A tryptophan, the only one in the target chain, sat in a helix at the binding site with an arginine and an isoleucine nearby. The target was an HTH LytTR-type domain-containing protein from Ligilactobacillus equi, and the binder was a nanobody, numbered here sequentially rather than by an antibody scheme. All structures and outcomes below were computed, and none was measured.

Target sequence: MKIRFKKVSGMKIGDIFVEISAREYNQQVQKLEVKLQEPNDINIKVDGRVVKILLKELESVEVLGDYLKLYPQGLLFRGTLSQFLTRLPLNFIQVSRSTVINLNFLQKVEPALSGNKIAKLYSGQPVSISRRYWKDVRERILQ

Starting nanobody: DVQLVESGGGLVQPGGSLRLSCAASESIFRPGPMAWYRQGPGEQRELVAVIFGGGSAEYADSVKGRFTISRDNAKNMVYLLMSNLRPEDTAVYYCNRLFAEPWGQGTQVTVSS

Predicted complex (target, then binder):
């Protein structure tokens, strides 16, 4: 398998176009397409060590000062939410200034007294979705 | 291995009802969001409804109040109850995990007098 990079100056920042060339469309090509769309893991640095995070097990990410806390794993690493989100697949959505959730673990969305929404994740952890972000979340899902 | 099977489509008169079904493999279904999409003649595929693992749902404005999405997590099934159907609902309907590929063959819904 050969991989070539082509720089395209006019593309939207953050967009990547992938073209697969093969003699025929087969199961091998189909498996490659699936992998390209859904990264399985990422590496983070925790206390000077590299730790691999399985994205299928990650429910949410919360800002704590200069650190990001991962749930349900409980791990902390230095970083910004905006930069970390760029490394995550499309099922991860920012729901407030301080929180990103994995939609694959979203169970229910209920109203809160403040006009916010309360998201309930699979592990049972409640997460507030701010009014500003709820519209963006719906638009992203419904687009 | 077949991972998505849509069914329940057909020809119906305006104002009629249909219930679509989606059987998904466990690897596709898993307890995350499932969605129905549709693609009309010459149109892009559009999301119609999404249902989250615990049963909360969101709808496109064009179908809100007429369509109801539901799921059976034990059977790996998703349903779309379509009521008060209109000619503009004519499309091939597809189910999938939210933001996922590949697609099934879909099920044709035709609303015509």
């Amino acid at each position: 398998m050969k991989i070539r990079f082509k720089k395209v100056s006019g593309m939207k920042i953050g967009d990547i176009f992938v073209e697969i060339s093969a003699r025929e469309y087969n199961q091998q090509v189909q498996k490659l397409e699936v992998k390209l769309q859904e990264p399985n893991d990422i590496n983070i640095k925790v206390d000077g060590r590299v730790v691999k995070i399985l994205l299928k097990e990650l429910e949410s990410v919360e800002v704590l000062g200069d650190y990001l806390k991962l749930y349900p794993q409980g791990l902390l690493f230095r970083g910004t939410l905006s930069q970390f989100l760029t490394r995550l697949p499309l099922n991860f959505i920012q729901v407030s200034r301080s929180t990103v959730i994995n939609l694959n673990f979203l169970q229910k969305v209920e109203p809160a007294l403040s006009g916010n929404k309360i998201a309930k994740l699979y592990s049972g952890q409640p997460v507030s979705i701010s009014r500003r972000y709820w519209k963006d979340v719906r638009e992203r899902i419904l687009q | 291995d077949v991972q998505l099977v849509e069914s329940g489509g057909g020809l119906v008169q305006p104002g009629g009802s249909l219930r679509l079904s989606c059987a998904a493999s466990e690897s596709i279904f898993r307890p995350g969001p499932m969605a129905w999409y549709r693609q009309g003649p010459g149109e892009q595929r559009e999301l119609v409804a999404v249902i989250f693992g615990g049963g909360s749902a969101e709808y496109a404005d064009s179908v809100k109040g007429r369509f109801t999405i539901s799921r059976d997590n034990a059977k790996n099934m998703v349903y779309l109850l379509m009521s008060n159907l209109r000619p503009e609902d004519t499309a091939v309907y597809y189910c999938n995990r939210l933001f996922a590929e590949p697609w099934g063959q879909g099920t044709q819904v035709t609303v015509s007098s």

That tryptophan, W134, lay along with the target's R138, I141 and L142 on one helical stretch. The site also included a strand, Q107 to V109, and a patch around L90, N91, L103 and N104. The binder's CDR2 met the strand and the helix, while CDR1 and CDR3 covered the patch. Each trial modified the best design so far, called the parent, and all substitutions were in the binder.

## Trial 1: positions 31, 58, 98 and 99

P31->N, E58->R, L98->W and F99->Y together were predicted to impair binding severely, and no reliable pose emerged. In the parent, E58 formed a salt bridge with the target's R138, and both CDR3 residues rested on its I141. Facing arginine with arginine, or enlarging those CDR3 side chains, may have hurt, but the effects could not be separated.

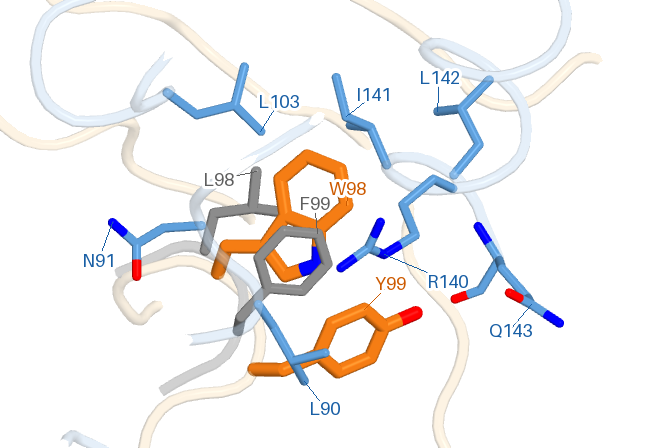
F99->Y and L98->W overlaid on the parent's pose near the target's L90, N91, R140 and I141, with old side chains gray, new ones orange and target residues blue. Here and below, any dashes link polar atoms that lie close in one sampled model; the discussion ignores those that don't recur across predictions.

## Trial 2: position 58

With E58->L, predicted affinity was higher. This CDR2 glutamate had lain against the target's W134 and R138, pairing with the latter's charge. Leucine gave up that salt bridge, kept W134 and reached I141. An exposed salt bridge often earns little because water competes for both partners, so covering nonpolar surface was probably the better trade. This variant became the parent.

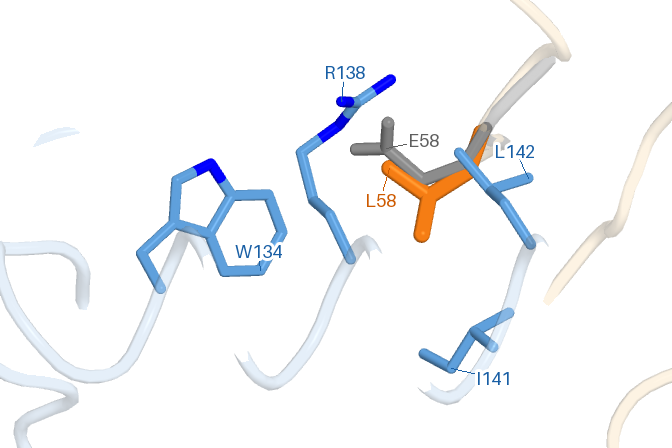
E58->L beside the target's W134, R138, I141 and L142.

## Trial 3: positions 30, 33, 56 and 99

Combining R30->S, P33->A, S56->A and F99->L gave a far poorer predicted binder, with no dependable pose. R30 had no stable contact, but P33 had rested on the target's L103 and N104, S56 had hydrogen-bonded to its V109 backbone, and F99 had covered L90, N91 and L103. Trimming them together plausibly removed too much support.

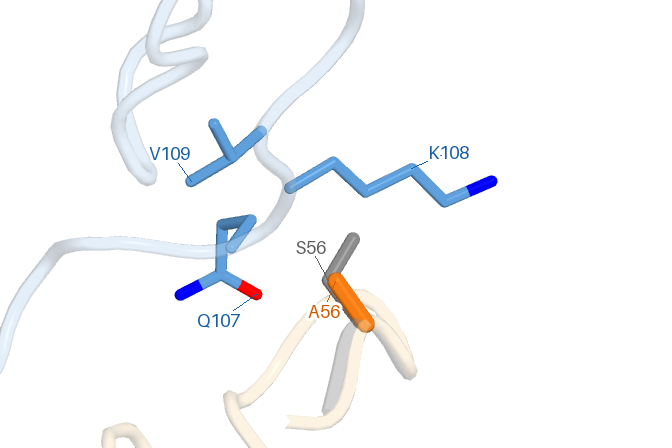
S56->A overlaid on the parent's pose beside the target's Q107, K108 and V109.

## Trial 4: position 53

G53->P underperformed in silico. The CDR2 glycine had only grazed the target's L106 and Q107. Proline pressed against Q107, and the binder's P31 backbone gained a hydrogen bond to it. However, the binder's G54 lost its bond to the Q107 side chain, F52 left the target's I141, and F99 left L90. The rigid ring may have shifted the loop.

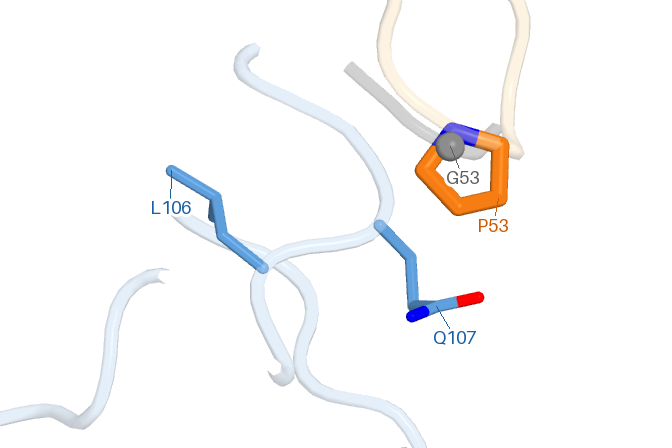
G53->P beside the target's L106 and Q107.

## Trial 5: position 53

G53->D was predicted to bind worse. Aspartate reached the target's Y122, lying against it and forming a hydrogen bond that glycine had not made. Yet the contacts from the binder's F52 to I141 and from G54 to the Q107 side chain disappeared again. A new bond evidently need not repay what neighboring residues lose.

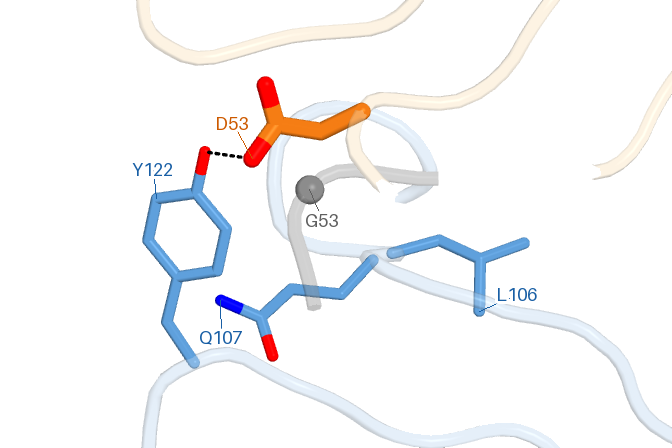
G53->D with the target's L106, Q107 and Y122.

## Trial 6: positions 32, 58, 98 and 99

Predicted affinity was much lower with G32->N, L58->N, L98->Y and F99->P, and the complex could not be modelled with confidence. G32 had only brushed the target's N104, but the other positions had supplied nonpolar contacts with W134, I141 and the L90 patch. Adding polar groups and removing the F99 ring probably suited those surfaces poorly, though no single cause was isolated.

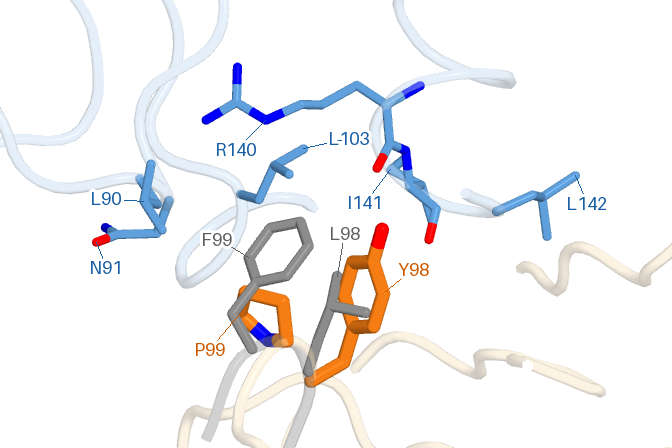
F99->P and L98->Y overlaid on the parent's pose near the target's L90, N91, L103 and I141.

## Trial 7: position 54

G54->K was predicted to impair binding. Lysine preserved the backbone-to-backbone hydrogen bond between CDR2 and the target's Q107 and lay along that residue. The bond from position 54 to the Q107 side chain vanished, while the binder's P31 gained one. Positive charge near the target's K108 may have been unfavorable.

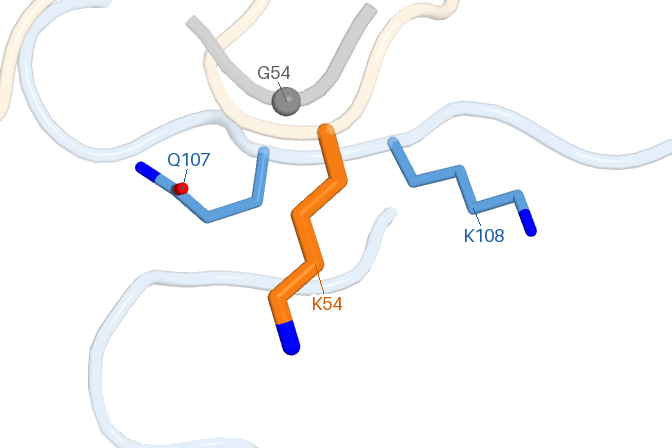
G54->K beside the target's Q107 and K108.

## Trial 8: position 97

R97->L left predicted affinity about the same. This CDR3 arginine had scarcely reached the target's N104, and leucine found no lasting partner. The binder's R30 settled against the target's F105 and Y122 without a net benefit. Position 97 seemed peripheral, and the parent was kept.

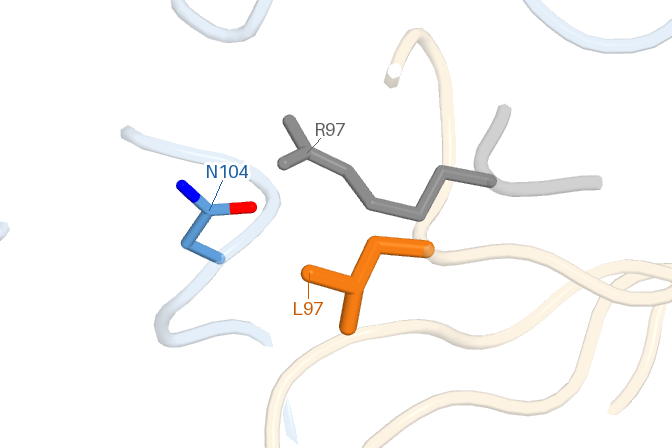
R97->L near the target's N104.

## Trial 9: positions 32, 33, 50 and 53

The set G32->P, P33->A, V50->G and G53->L underperformed badly in silico and yielded no trustworthy pose. It trimmed P33, which had rested on the target's L103 and N104, and removed the V50 side chain from I141. It also replaced flexible glycines in CDR1 and CDR2, so lost packing and altered loop shape were both possible causes.

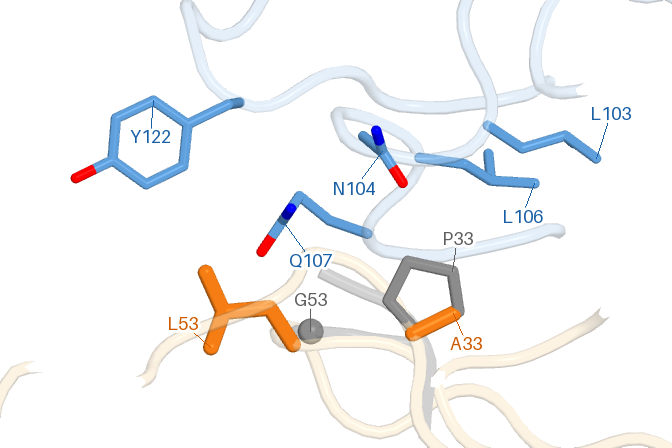
G53->L and P33->A overlaid on the parent's pose near the target's L103, N104, L106 and Q107.

## Trial 10: position 58

L58->D alone was predicted to bind far worse, leaving no credible pose. Leucine had covered the target's W134 and I141. The original glutamate had been tolerated here, so negative charge alone was not the explanation. The shorter aspartate probably held its charge against the nonpolar surface while reaching R138 less easily.

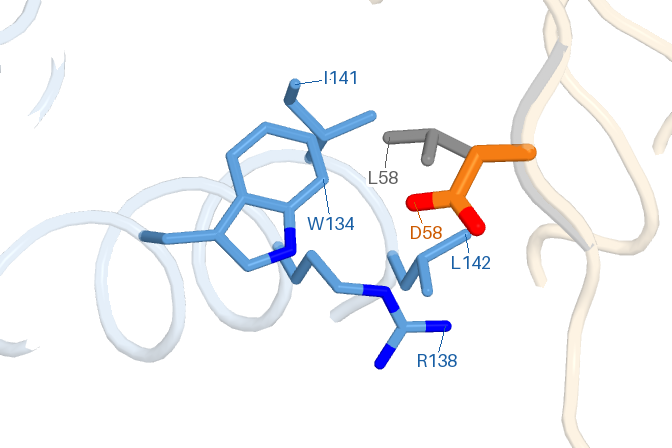
L58->D overlaid on the parent's pose among the target's W134, R138, I141 and L142.

## Trial 11: position 53

G53->Q made a poorer predicted binder. Glutamine merely skimmed the target's N104, L106 and Q107, while the binder's F52 lost I141 and G54 lost its bond to the Q107 side chain. Proline, aspartate and glutamine had now caused these same losses, suggesting that this parent's loop relied on glycine's small size or backbone freedom.

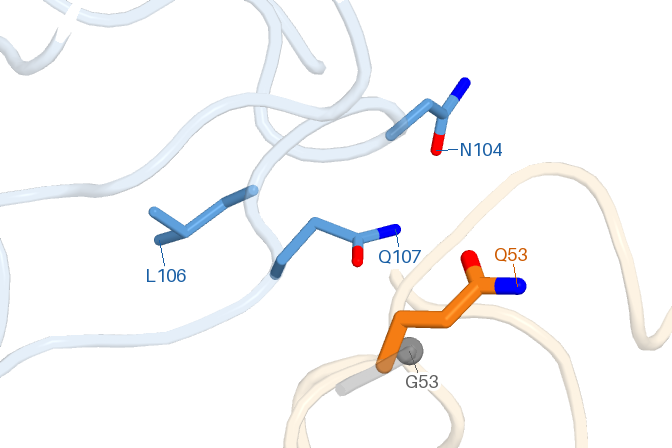
G53->Q near the target's N104, L106 and Q107.

## Trial 12: position 50

Predicted affinity was lower after V50->M. Both side chains at this CDR2 position touched the target's I141, so the extra length found no new partner. The binder's S56 also slipped off the target's K108, perhaps because methionine nudged the loop.

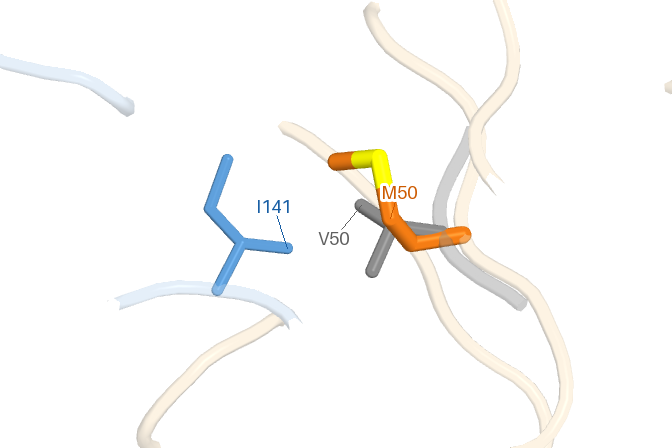
V50->M against the target's I141.

## Trial 13: positions 31, 53, 54 and 56

P31->R, G53->P, G54->Q and S56->W together outperformed the parent in silico. Serine had touched the target's K108 and hydrogen-bonded to the V109 backbone. Tryptophan lost that bond but spanned K108, V109, W134 and I141, linking strand and helix. Q54 kept the backbone pairing with Q107, lost the bond to its side chain, and lay along Q107 and K108. P53 rested on Q107, while R31 remained marginal.

Elsewhere, the binder's L58 exchanged W134 for L142 and F99 gained R140, while P33 left L103 and V50 left I141. The broad tryptophan ring was an appealing explanation, but it was never tested alone. Proline at 53 had lowered predicted affinity by itself, so context may have mattered, or the other changes outweighed it. All four were carried forward.

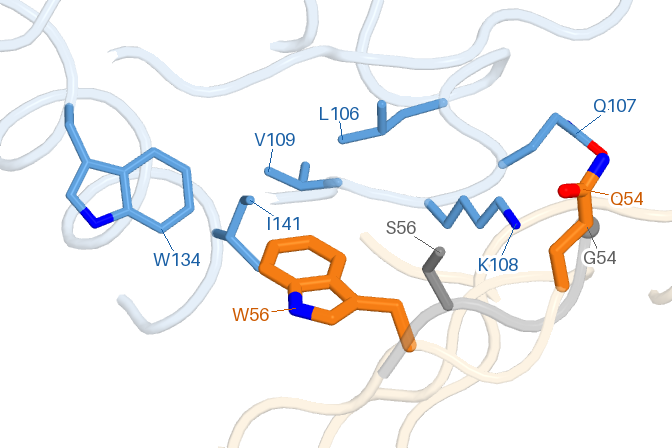
S56->W and G54->Q with the target's Q107, K108, V109, W134 and I141.

## Trial 14: position 55

G55->D was predicted to improve binding. The CDR2 glycine had brushed the target's Q107, whereas aspartate made no persistent contact. Instead, the binder's framework D61 gained a salt bridge with the target's R138, and L98 settled on I141. The benefit seemed indirect, perhaps through loop shape or overall charge. This variant became the parent.

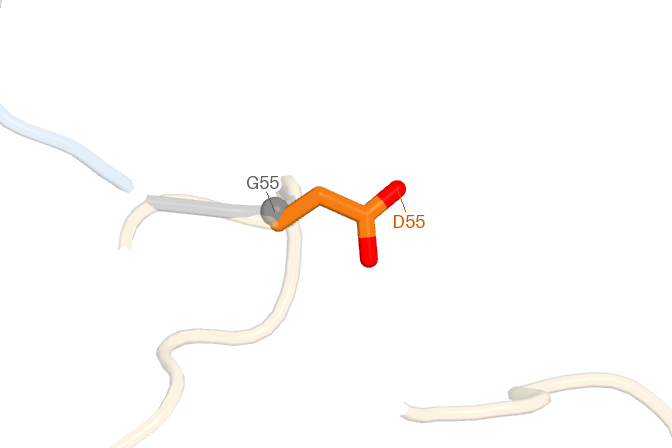
G55->D, with no target residue close enough to be drawn.

## Trial 15: position 32

G32->A made little difference to predicted binding. Glycine and alanine both just reached the target's N104, and no other contacts changed. CDR1 apparently had room for a methyl group but no use for it, so glycine stayed.

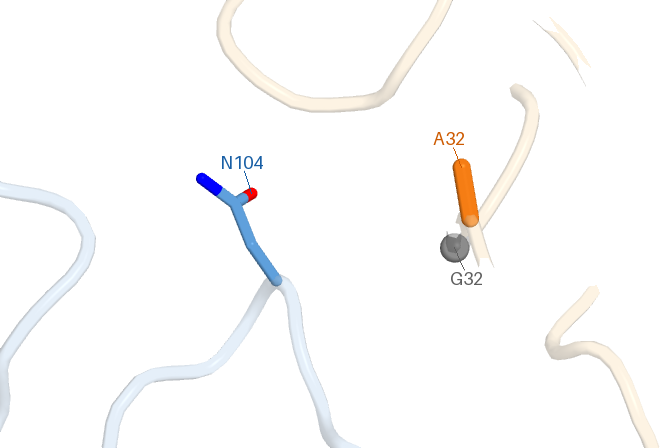
G32->A near the target's N104, with the parent overlaid on the new pose.

## Trial 16: position 54

Q54->M performed about as well as the parent in silico. Methionine kept the backbone pairing with the target's Q107 and lay along Q107 and K108, just as glutamine had. The amide therefore seemed dispensable, with either uncharged chain serving. Glutamine was retained.

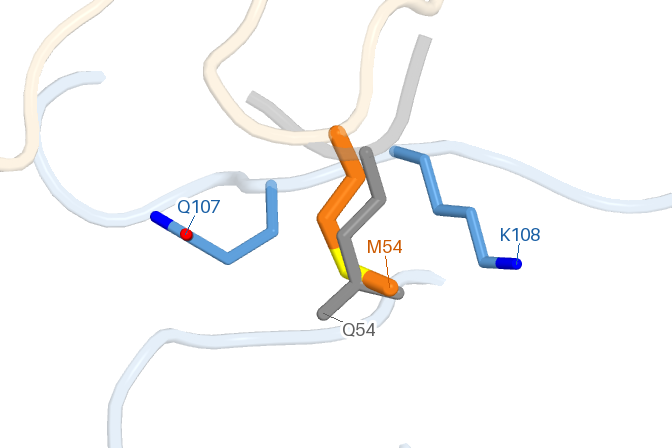
Q54->M beside the target's Q107 and K108.

## Trial 17: position 98

L98->F was predicted to impair binding sharply. Phenylalanine still touched the target's I141, as leucine had, but the salt bridge from the binder's D61 to R138 was lost. The binder's Q44 gained a hydrogen bond to the target's G10 backbone, outside the main site. The larger ring may have tilted the nanobody, though the contacts did not fully explain so large a drop.

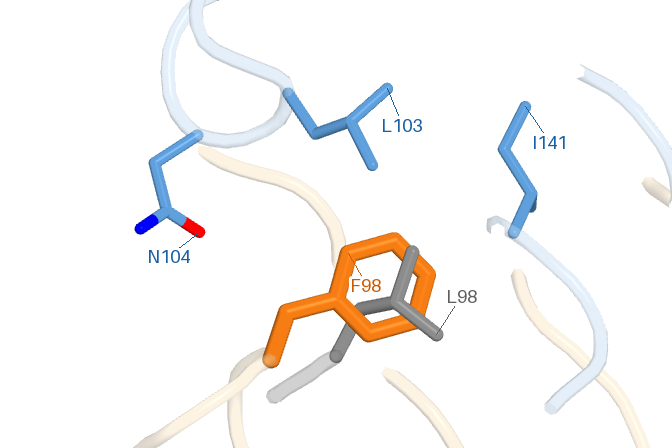
L98->F near the target's L103, N104 and I141.

## Trial 18: position 32

G32->P was predicted to bind worse. Like glycine, proline made only glancing contact with the target's N104. The binder's R30 gained F105 and Y122, but L98 came away from I141. Since alanine had been tolerated, proline's backbone constraint was the likelier problem, and the parent was kept.

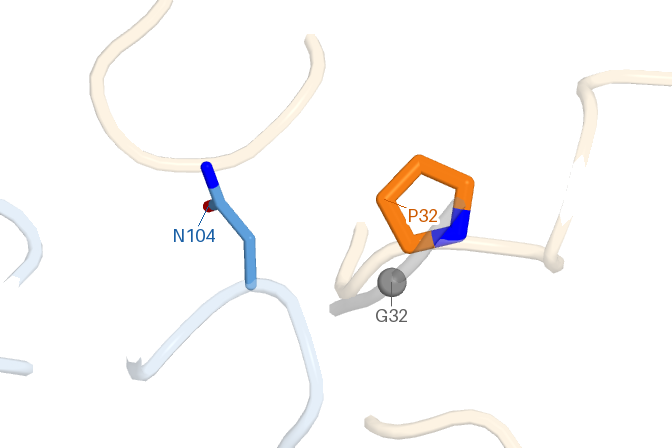
G32->P near the target's N104.

## The resulting design

The best design came from trial 14 and carried P31->R, G53->P, G54->Q, G55->D, S56->W and E58->L. It was a far better predicted binder than the starting nanobody, and its interface was modelled with confidence.

Its sequence: DVQLVESGGGLVQPGGSLRLSCAASESIFRRGPMAWYRQGPGEQRELVAVIFPQDWALYADSVKGRFTISRDNAKNMVYLLMSNLRPEDTAVYYCNRLFAEPWGQGTQVTVSS

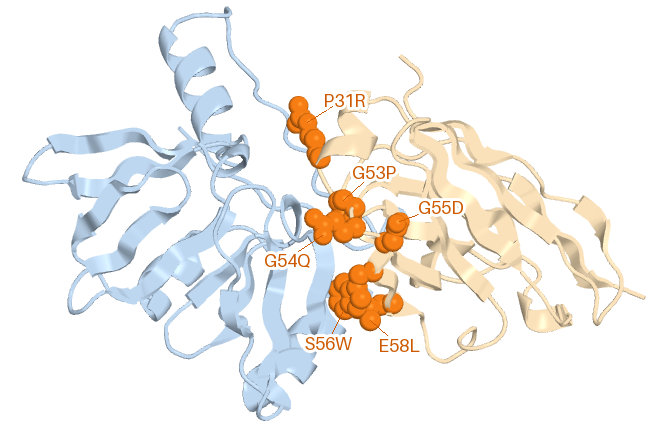
The whole final complex, with the target pale blue, the binder pale orange and side chains that differ from the start as orange spheres.

## What the predictions favored

The predictions favored nonpolar cover around the target's I141, supplied by the binder's F52, W56, L58 and L98, with L47 and L58 on neighboring L142. Leucine suited position 58 better than either acid. A large aromatic at 56 reached from the strand to W134, although its benefit was seen only in combination. F99 covered the target's N91, L103 and R140, and P33 rested on N104, but neither was varied alone.

Along the strand, the favored designs kept the backbone pairing between binder position 54 and the target's Q107, with glutamine or methionine serving equally. Aspartate was preferred to glycine at 55, and it came with a salt bridge from the binder's D61 to the target's R138.

The predictions argued against aspartate at 58, extra bulk at 50 or 98, lysine at 54, proline at 32, and replacing G53 on its own. New contacts at the rim did not make up for disturbing those around the target's I141 and Q107.